Tuning a Minibinder Against a Ruminococcus CopG Domain Protein

The surface covered by the binder lay mainly along two helices near the C-terminus of the target, a ribbon-helix-helix CopG domain-containing protein from Ruminococcus. Leucines, isoleucines and valines formed a hydrophobic patch there, bordered by charged side chains and an adjoining loop. The binder, a helical miniprotein of 91 residues, met this patch chiefly with its first and fourth helices.

Target sequence: MCKIKTILTHVRIPEDIIDDIKREAEKKGTDISKEVVYMLRHYKHPLTPFVVIKIQNIVNRACTIAMRYAPDIVRELQRDMNELWKYLK

Starting binder sequence: SSEAKEIIRELEDLIKDEFGISSKELEALINIAKEYIEKIKGKSIEEISEEKSEAVEKAIEEVFDISFSSTFKMILRILIRLLVLIDLMVN

Predicted starting complex, target first:
């Protein structure tokens, strides 16, 4: 198993934005590079009720088929989905 | 089965459209799921339930080298378990 490759690149970012990123990275116990990657992955695709509904529909269909094969995994998926819905409230 | 193929297609579309995960990152998630399948081979259903996310969370931290919110970790756990179920239905 290999790690995802990274490329060093250079961008100009306003100082106040960089300071905010540093503060958030320190709060999480991580570094600036990791915080930037996290932010880039999430700025276009915020978690919304529509996304959770799509996930729920896929989970329901997979669980219906898989109940006879792996009932414990099905039960854990159902628990995970219930927990996910709680975070949206 | 044709329903399993539809579920795979819908899952791929969801990952691509909603989570912003690249093709390389999706490949890494699939590899994590495959390793989890190999780890649980020969284990009882109760034993599998007790090991639910430990190996997956460690693998995600190692592959992505990123700190995730608890909500996003929960979503990734769900996606990995879906990949495992789909793999069982196809293979």
């Amino acid at each position: 198993m290999c790690k995802i490759k990274t490329i060093l690149t250079h961008v100009r970012i306003p100082e106040d934005i960089i300071d905010d990123i540093k503060r958030e990275a320190e709060k999480k116990g991580t570094d600036i590079s990791k915080e930037v990657v996290y932010m880039l992955r999430h700025y276009k695709h915020p978690l919304t009720p529509f996304v959770v509904i799509k996930i729920q529909n896929i989970v329901n269909r997979a669980c219906t088929i898989a109940m006879r094969y792996a009932p414990d995994i099905v039960r854990e998926l159902q628990r995970d989905m219930n927990e996910l819905w709680k975070y949206l409230k | 089965s044709s329903e399993a193929k539809e579920i795979i297609r819908e899952l791929e579309d969801l990952i691509k459209d909603e989570f912003g995960i690249s093709s390389k990152e999706l490949e890494a998630l699939i590899n994590i799921a495959k390793e989890y399948i190999e780890k649980i081979k020969g284990k009882s259903i109760e034993e599998i339930s007790e090991e639910k996310s430990e190996a997956v969370e460690k693998a995600i931290e190692e592959v992505f080298d990123i700190s995730f919110s608890s909500t996003f970790k929960m979503i990734l756990r769900i996606l990995i378990r879906l990949l495992v179920l789909i793999d069982l239905m196809v293979n």

All structures and binding outcomes described here were computed, not measured. Each mutant was made from the running best, initially the starting design, and compared with it. Substitutions were always in the binder, and residues belong to the binder unless identified as the target's.

1. The E62Y variant showed essentially unchanged predicted binding and was not kept. In helix 3, E62 had only grazed target K3, whereas the larger tyrosine rested against it. Binder T71 also gained contact with target L47. An aromatic ring can lie along the methylene groups of a lysine, but the added packing brought no evident benefit here.

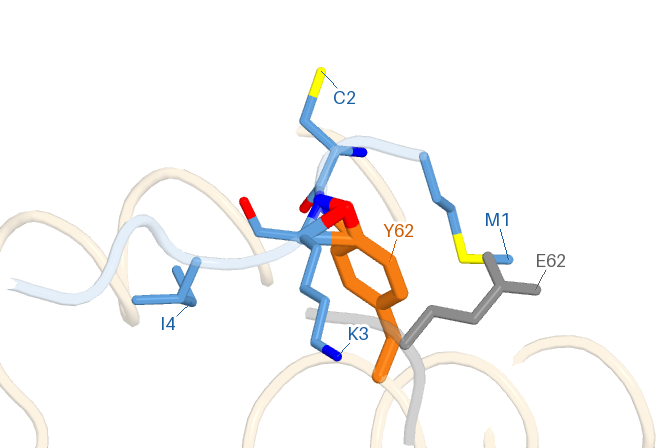
Close-up of E62Y, with the old side chain in gray, the new one in orange and target M1, C2, K3 and I4 in blue. Dashes in these pictures mark polar contacts in a single prediction; some don't hold up in repeat predictions, and the text doesn't count them.

2. In a word, the predicted effect of E25R was neutral, and glutamate stayed. From helix 2, E25 had packed against target I4 and formed a salt bridge with target R41. Arginine reversed the charge and found no lasting partner. Elsewhere, binder F72 lost contact with target H42, while binder E3 gained a salt bridge with target R61, which may have offset the losses.

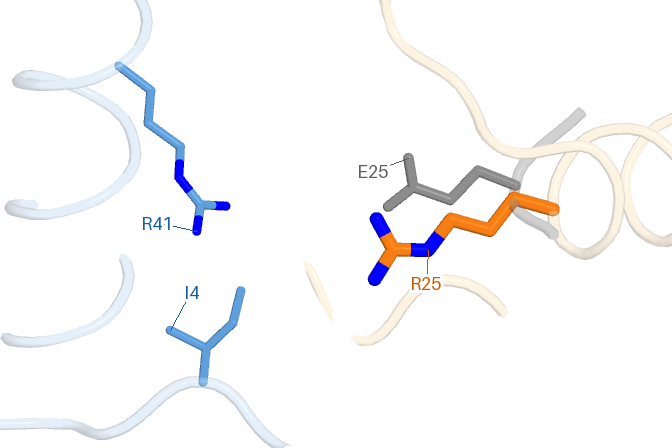
E25R beside target I4 and R41.

3. With D17R, modelled binding came out about equal to that of the running best, which was retained. D17, in helix 1, had made a hydrogen bond involving the backbone with target H45, and arginine held no persistent contact. Helix 4 may have compensated, since binder R77 gained a salt bridge with target E83 and binder L85 reached target V74.

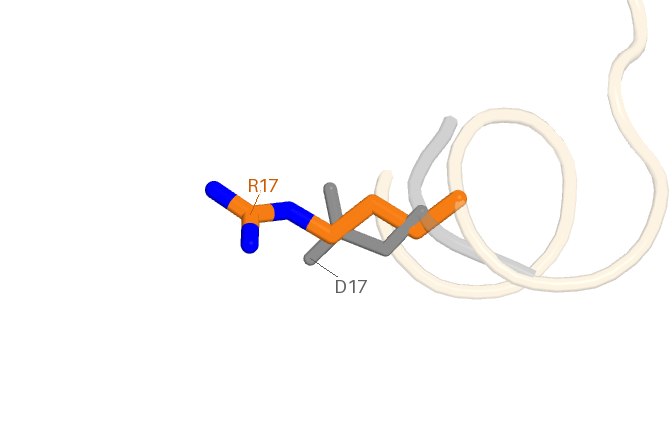
D17R, with the old binder laid onto the new pose and no target residue near enough to draw.

4. The D17N variant showed much the same computed binding as the running best and was set aside. Asparagine, similar in shape to aspartate but uncharged, preserved the backbone hydrogen bond with target H45. Together with the arginine mutant, this suggested that the negative charge at this helix 1 position mattered little.

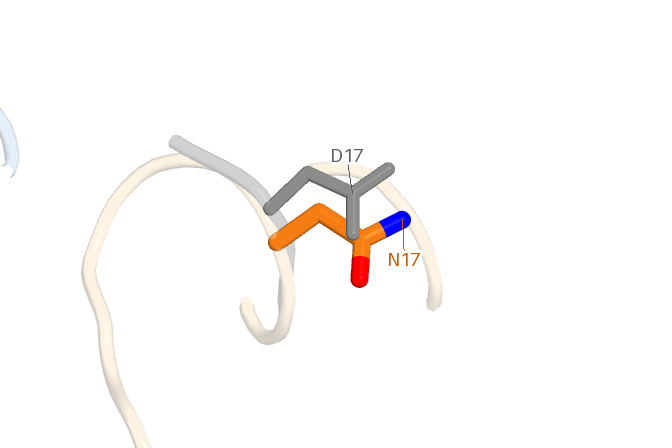
D17N, with no target residue near enough to draw.

5. The prediction for G20Q could be summed up as neutral, so glycine remained. In the loop after helix 1, G20 had brushed target H45. Glutamine also came near target L40, R41 and K44 but engaged none firmly. Binder T71 gained packing against target L47, while binder F72 parted from target H42. Mere proximity to more of the target apparently added little.

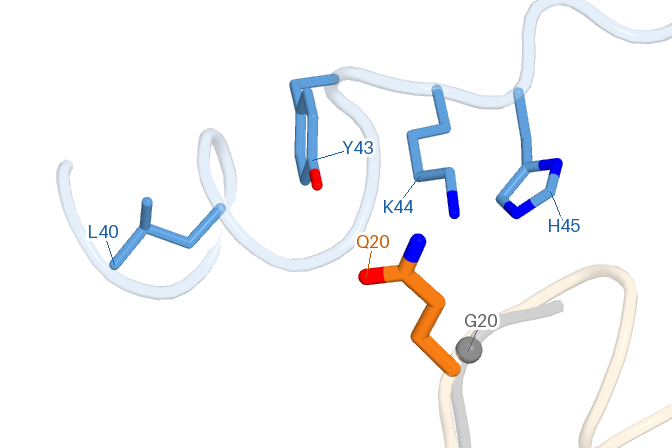
G20Q with target L40, Y43, K44 and H45.

6. With E35K, predicted binding came out level with the running best, and the substitution was dropped. E35, in helix 2, had leaned on target M1, a contact that lysine did not maintain. Binder I45 and L85 picked up contacts with target I73 and A62, respectively. Chain ends are often mobile, so contact with the target's first residue may have been worth little.

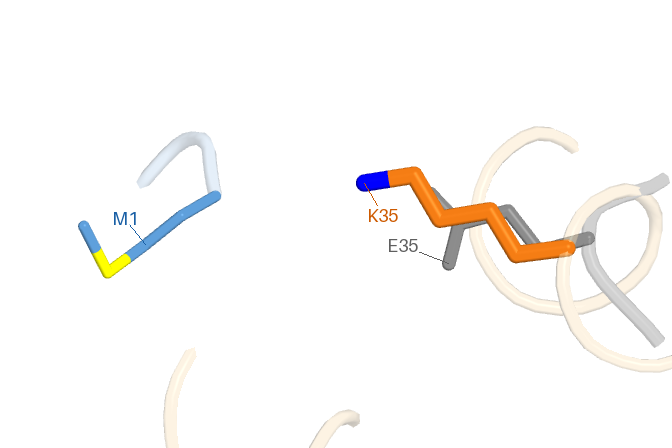
E35K beside target M1.

7. The E6T variant showed no appreciable change in modelled binding, leaving the starting design as the running best. Both glutamate and the shorter, uncharged threonine only skimmed target R61 from helix 1. E6 had formed no salt bridge with that arginine, which probably explained why its charge was dispensable.

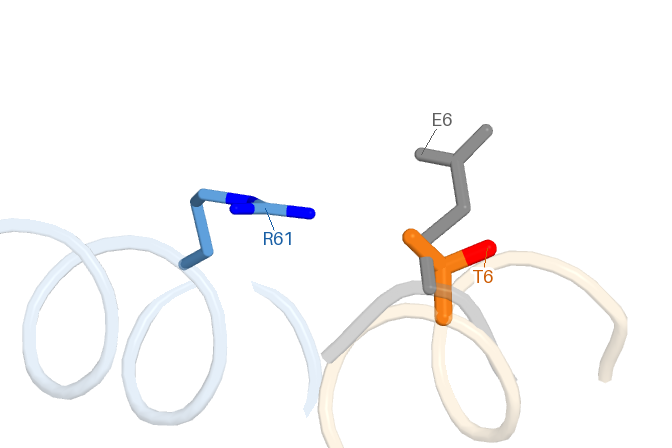
E6T beside target R61.

8. In a word, predicted binding for L14K was worse, and the mutant was discarded. L14, in helix 1, had nestled against target K54, I55 and I58. The mutant could not be placed reliably on the target, so its contacts were unknown. Lysine would plausibly have paid for burying a charge against the isoleucines while also being repelled by target K54.

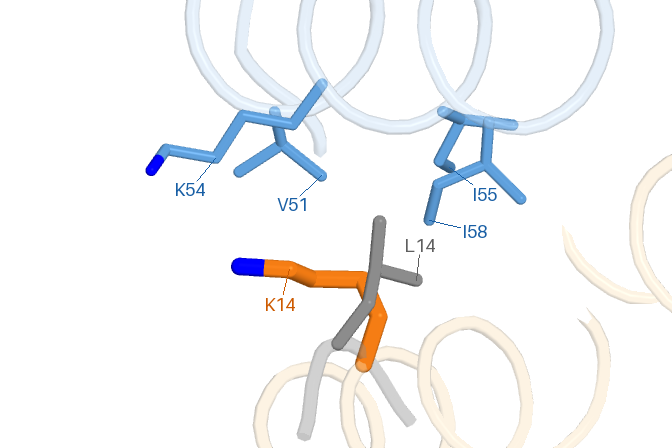
L14K with target V51, K54, I55 and I58.

9. With R81K, predicted binding came out stronger, and this mutant became the running best. In helix 4, R81 had packed against target E76 and L77 and formed a salt bridge with target D80. Lysine kept the interactions with target L77 and D80 and added a salt bridge with target E76. Its compact charged tip seemed better placed to serve both acids, apparently outweighing the loss of a salt bridge between binder D65 and target K34.

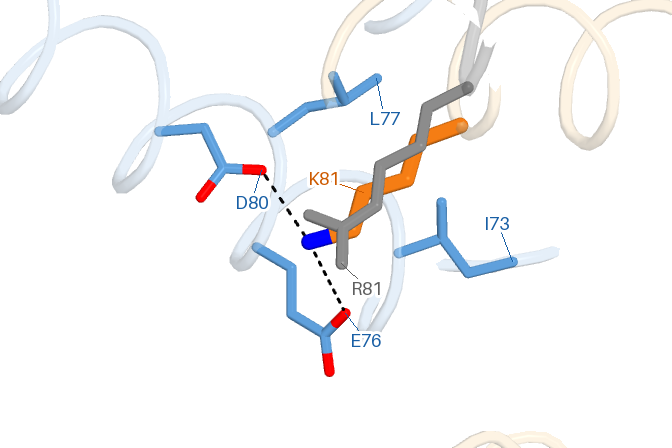
R81K with target I73, E76, L77 and D80.

10. The E25M variant showed poorer computed binding and was not kept. Methionine removed the salt bridge from helix 2 to target R41 and made no stable contact in return. That loss alone was an incomplete explanation, because E25R had broken the same bridge without penalty, albeit before R81K was present. The contacts did not reveal why the two mutants differed.

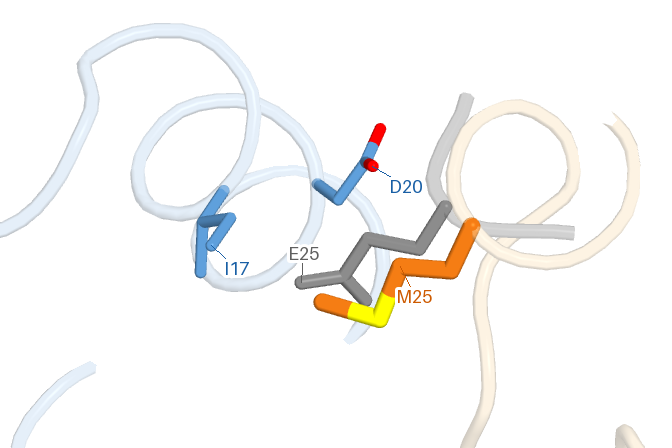
E25M, with the old binder laid onto the new pose and target I17 and D20 shown.

11. The prediction for L14I could be summed up as better, and it joined R81K in the running best. Leucine had contacted target K54, I55 and I58, and isoleucine kept all but the last. Binder F64, S70 and K81 gained packing against target I4, Y87 and E76, respectively. Meanwhile, binder E18 lost its salt bridge with target K54, and binder I75 and I78 parted from target L47 and M81. Unlike lysine, isoleucine kept this helix 1 site hydrophobic. Its branching near the backbone may have adjusted the overall fit, although no single contact explained the gain.

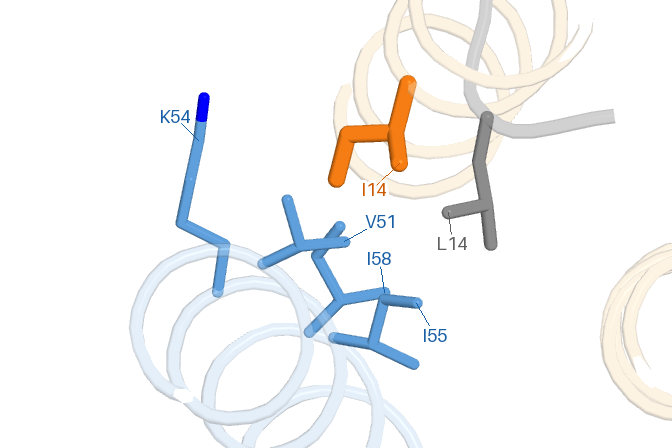
L14I with target V51, K54, I55 and I58.

12. With I78Y, modelled binding came out far weaker than for the running best, and isoleucine stayed. From the middle of helix 4, I78 had packed against target V59 and D80. Tyrosine contacted target V59, L77 and M81, but the binder shifted on the target. Helix 1 gained contacts with target I58, A62 and I65, while binder F64 and S70 lost theirs with target I4 and Y87. The ring was probably too bulky to fit without displacing the surrounding interface.

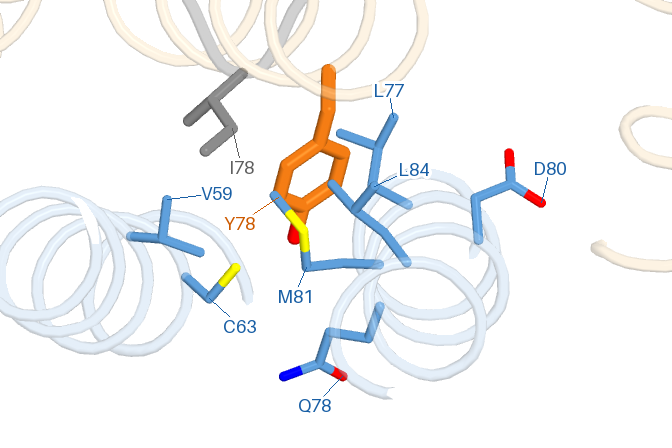
I78Y among target residues including V59, L77, D80 and M81.

13. The E18A variant showed much poorer predicted binding and was rejected. Near the end of helix 1, E18 had lain against H45 and L47 in the target's loop, whereas alanine scarcely reached target H45 and V51. The salt bridge to target K54 had already disappeared with L14I, so the penalty more likely reflected the loss of a long, polar side chain fitted against the loop.

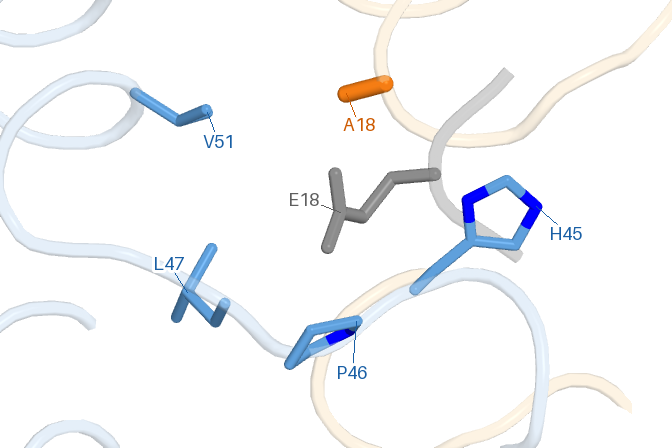
E18A with target H45, P46, L47 and V51.

14. In brief, computed binding for I78W was far worse, and the running best stood. Where isoleucine had seated helix 4 against target V59 and D80, tryptophan yielded no trustworthy arrangement of the complex from which to read contacts. Together with the tyrosine result, this pointed to a site with too little room for a large aromatic ring.

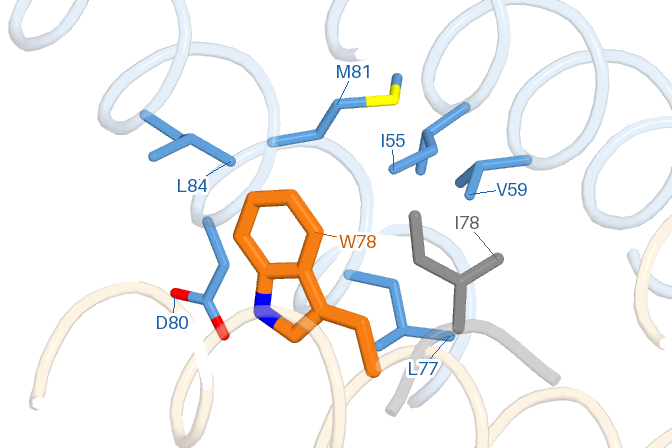
I78W with target I55, V59, L77, D80, M81 and L84.

15. With F68L, predicted binding came out far weaker, so phenylalanine was retained. Neither side chain, in the loop before helix 4, touched the target consistently. Elsewhere, contacts with target K54, I58 and M81 returned, while binder I14 and I75 lost target I55 and binder L85 lost target I65. This exchange did not clearly explain so large a penalty. F68 may instead have supported the binder's own fold and the placement of helix 4.

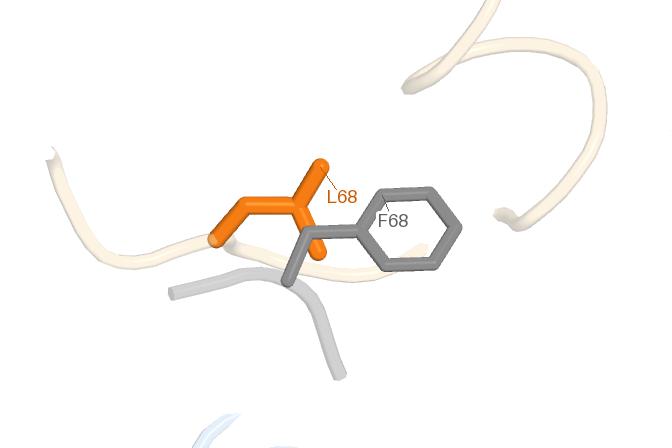
F68L, with the old binder laid onto the new pose and no target residue near enough to draw.

16. The S70K variant showed better modelled binding and became the running best, carrying L14I/R81K with it. At the start of helix 4, serine had rested against target Y87. Lysine kept that contact, added packing against target Y43 and K44, and formed a backbone-to-backbone hydrogen bond with target Y43. Binder E3 also gained a salt bridge with target R61 and binder T71 reached target L84, although binder F64 lost target I4. Since K70 formed no salt bridge, its long hydrocarbon stem may have mattered more than its charge.

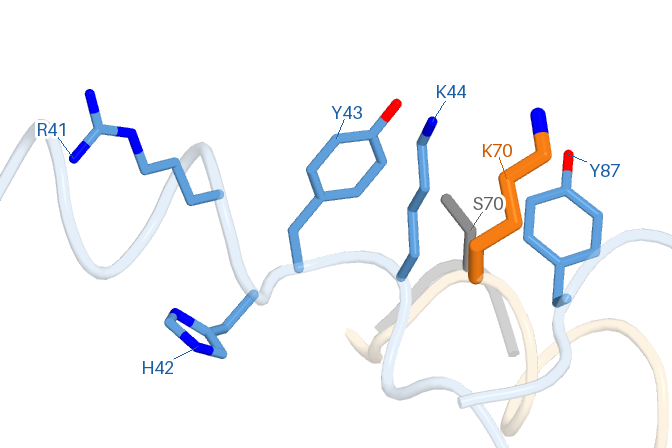
S70K with target R41, H42, Y43, K44 and Y87.

17. In a word, the prediction for S49Y was worse, and it was not adopted. In the loop before helix 3, serine had made only glancing contact with target E76, while tyrosine spread across target D72, I73 and E76. Packing was also gained at target V51, L77 and D80, and binder E50 moved away from the like charge of target D80. However, binder L11 lost target I55 and binder E18 lost target L47. These helix 1 losses may have outweighed the gains, though the contacts left the cause uncertain.

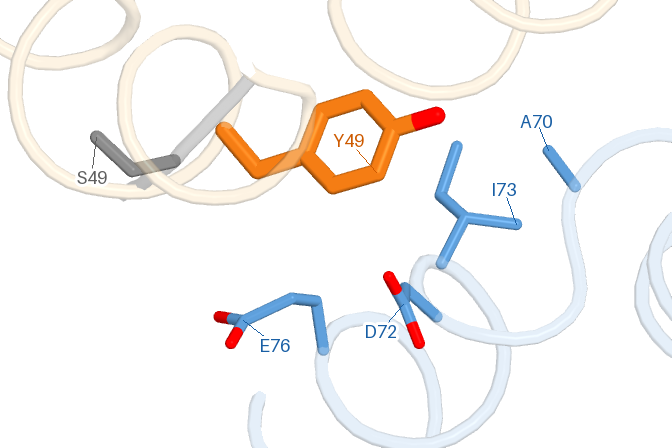
S49Y, with the old binder laid onto the new pose and target A70, D72, I73 and E76 shown.

The best design overall was L14I/S70K/R81K. It was predicted to bind far better than the starting design, and its interface was modelled with confidence.

Final binder sequence: SSEAKEIIRELEDIIKDEFGISSKELEALINIAKEYIEKIKGKSIEEISEEKSEAVEKAIEEVFDISFSKTFKMILRILIKLLVLIDLMVN

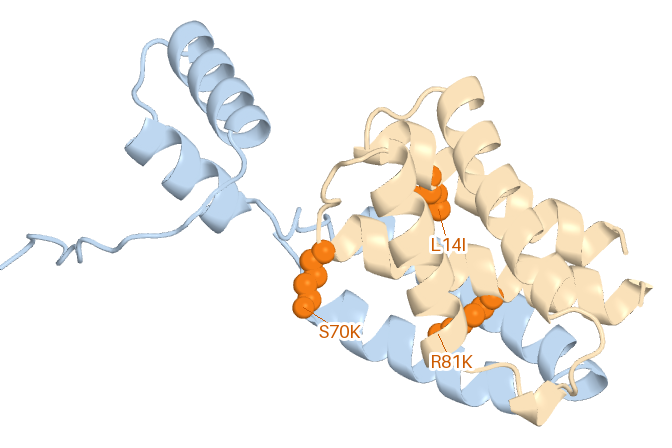
The whole final complex, with the target in pale blue, the binder in pale orange and the side chains that differ from the start as orange spheres.

Against this target, the predictions favored a core of aliphatic side chains presented by two helices. In helix 1, I7, L11 and I14 covered the region around target I55 and I58, with isoleucine preferred to leucine at position 14. In helix 4, M74, I75, I78, L85 and M89 covered a strip running from target L84 and Y87 past target V59 to target I65 and Y69.

Around that core, the favored design matched the target's charges, with E3 and E10 facing target R61 and a lysine at position 81 bridging target E76 and D80. It held the target's loop from Y43 to L47 through the long side chains of E18 and K70, packing by F19, and backbone hydrogen bonds from K70 and T71.

Positions 6, 17, 20, 35 and 62 tolerated the substitutions tried but offered no gain. The predictions disfavored lysine at 14, methionine at 25 and tyrosine at 49. They argued most strongly against placing a large aromatic ring at 78, trimming E18 to alanine, or exchanging F68 for leucine, even though that phenylalanine had no lasting contact with the target.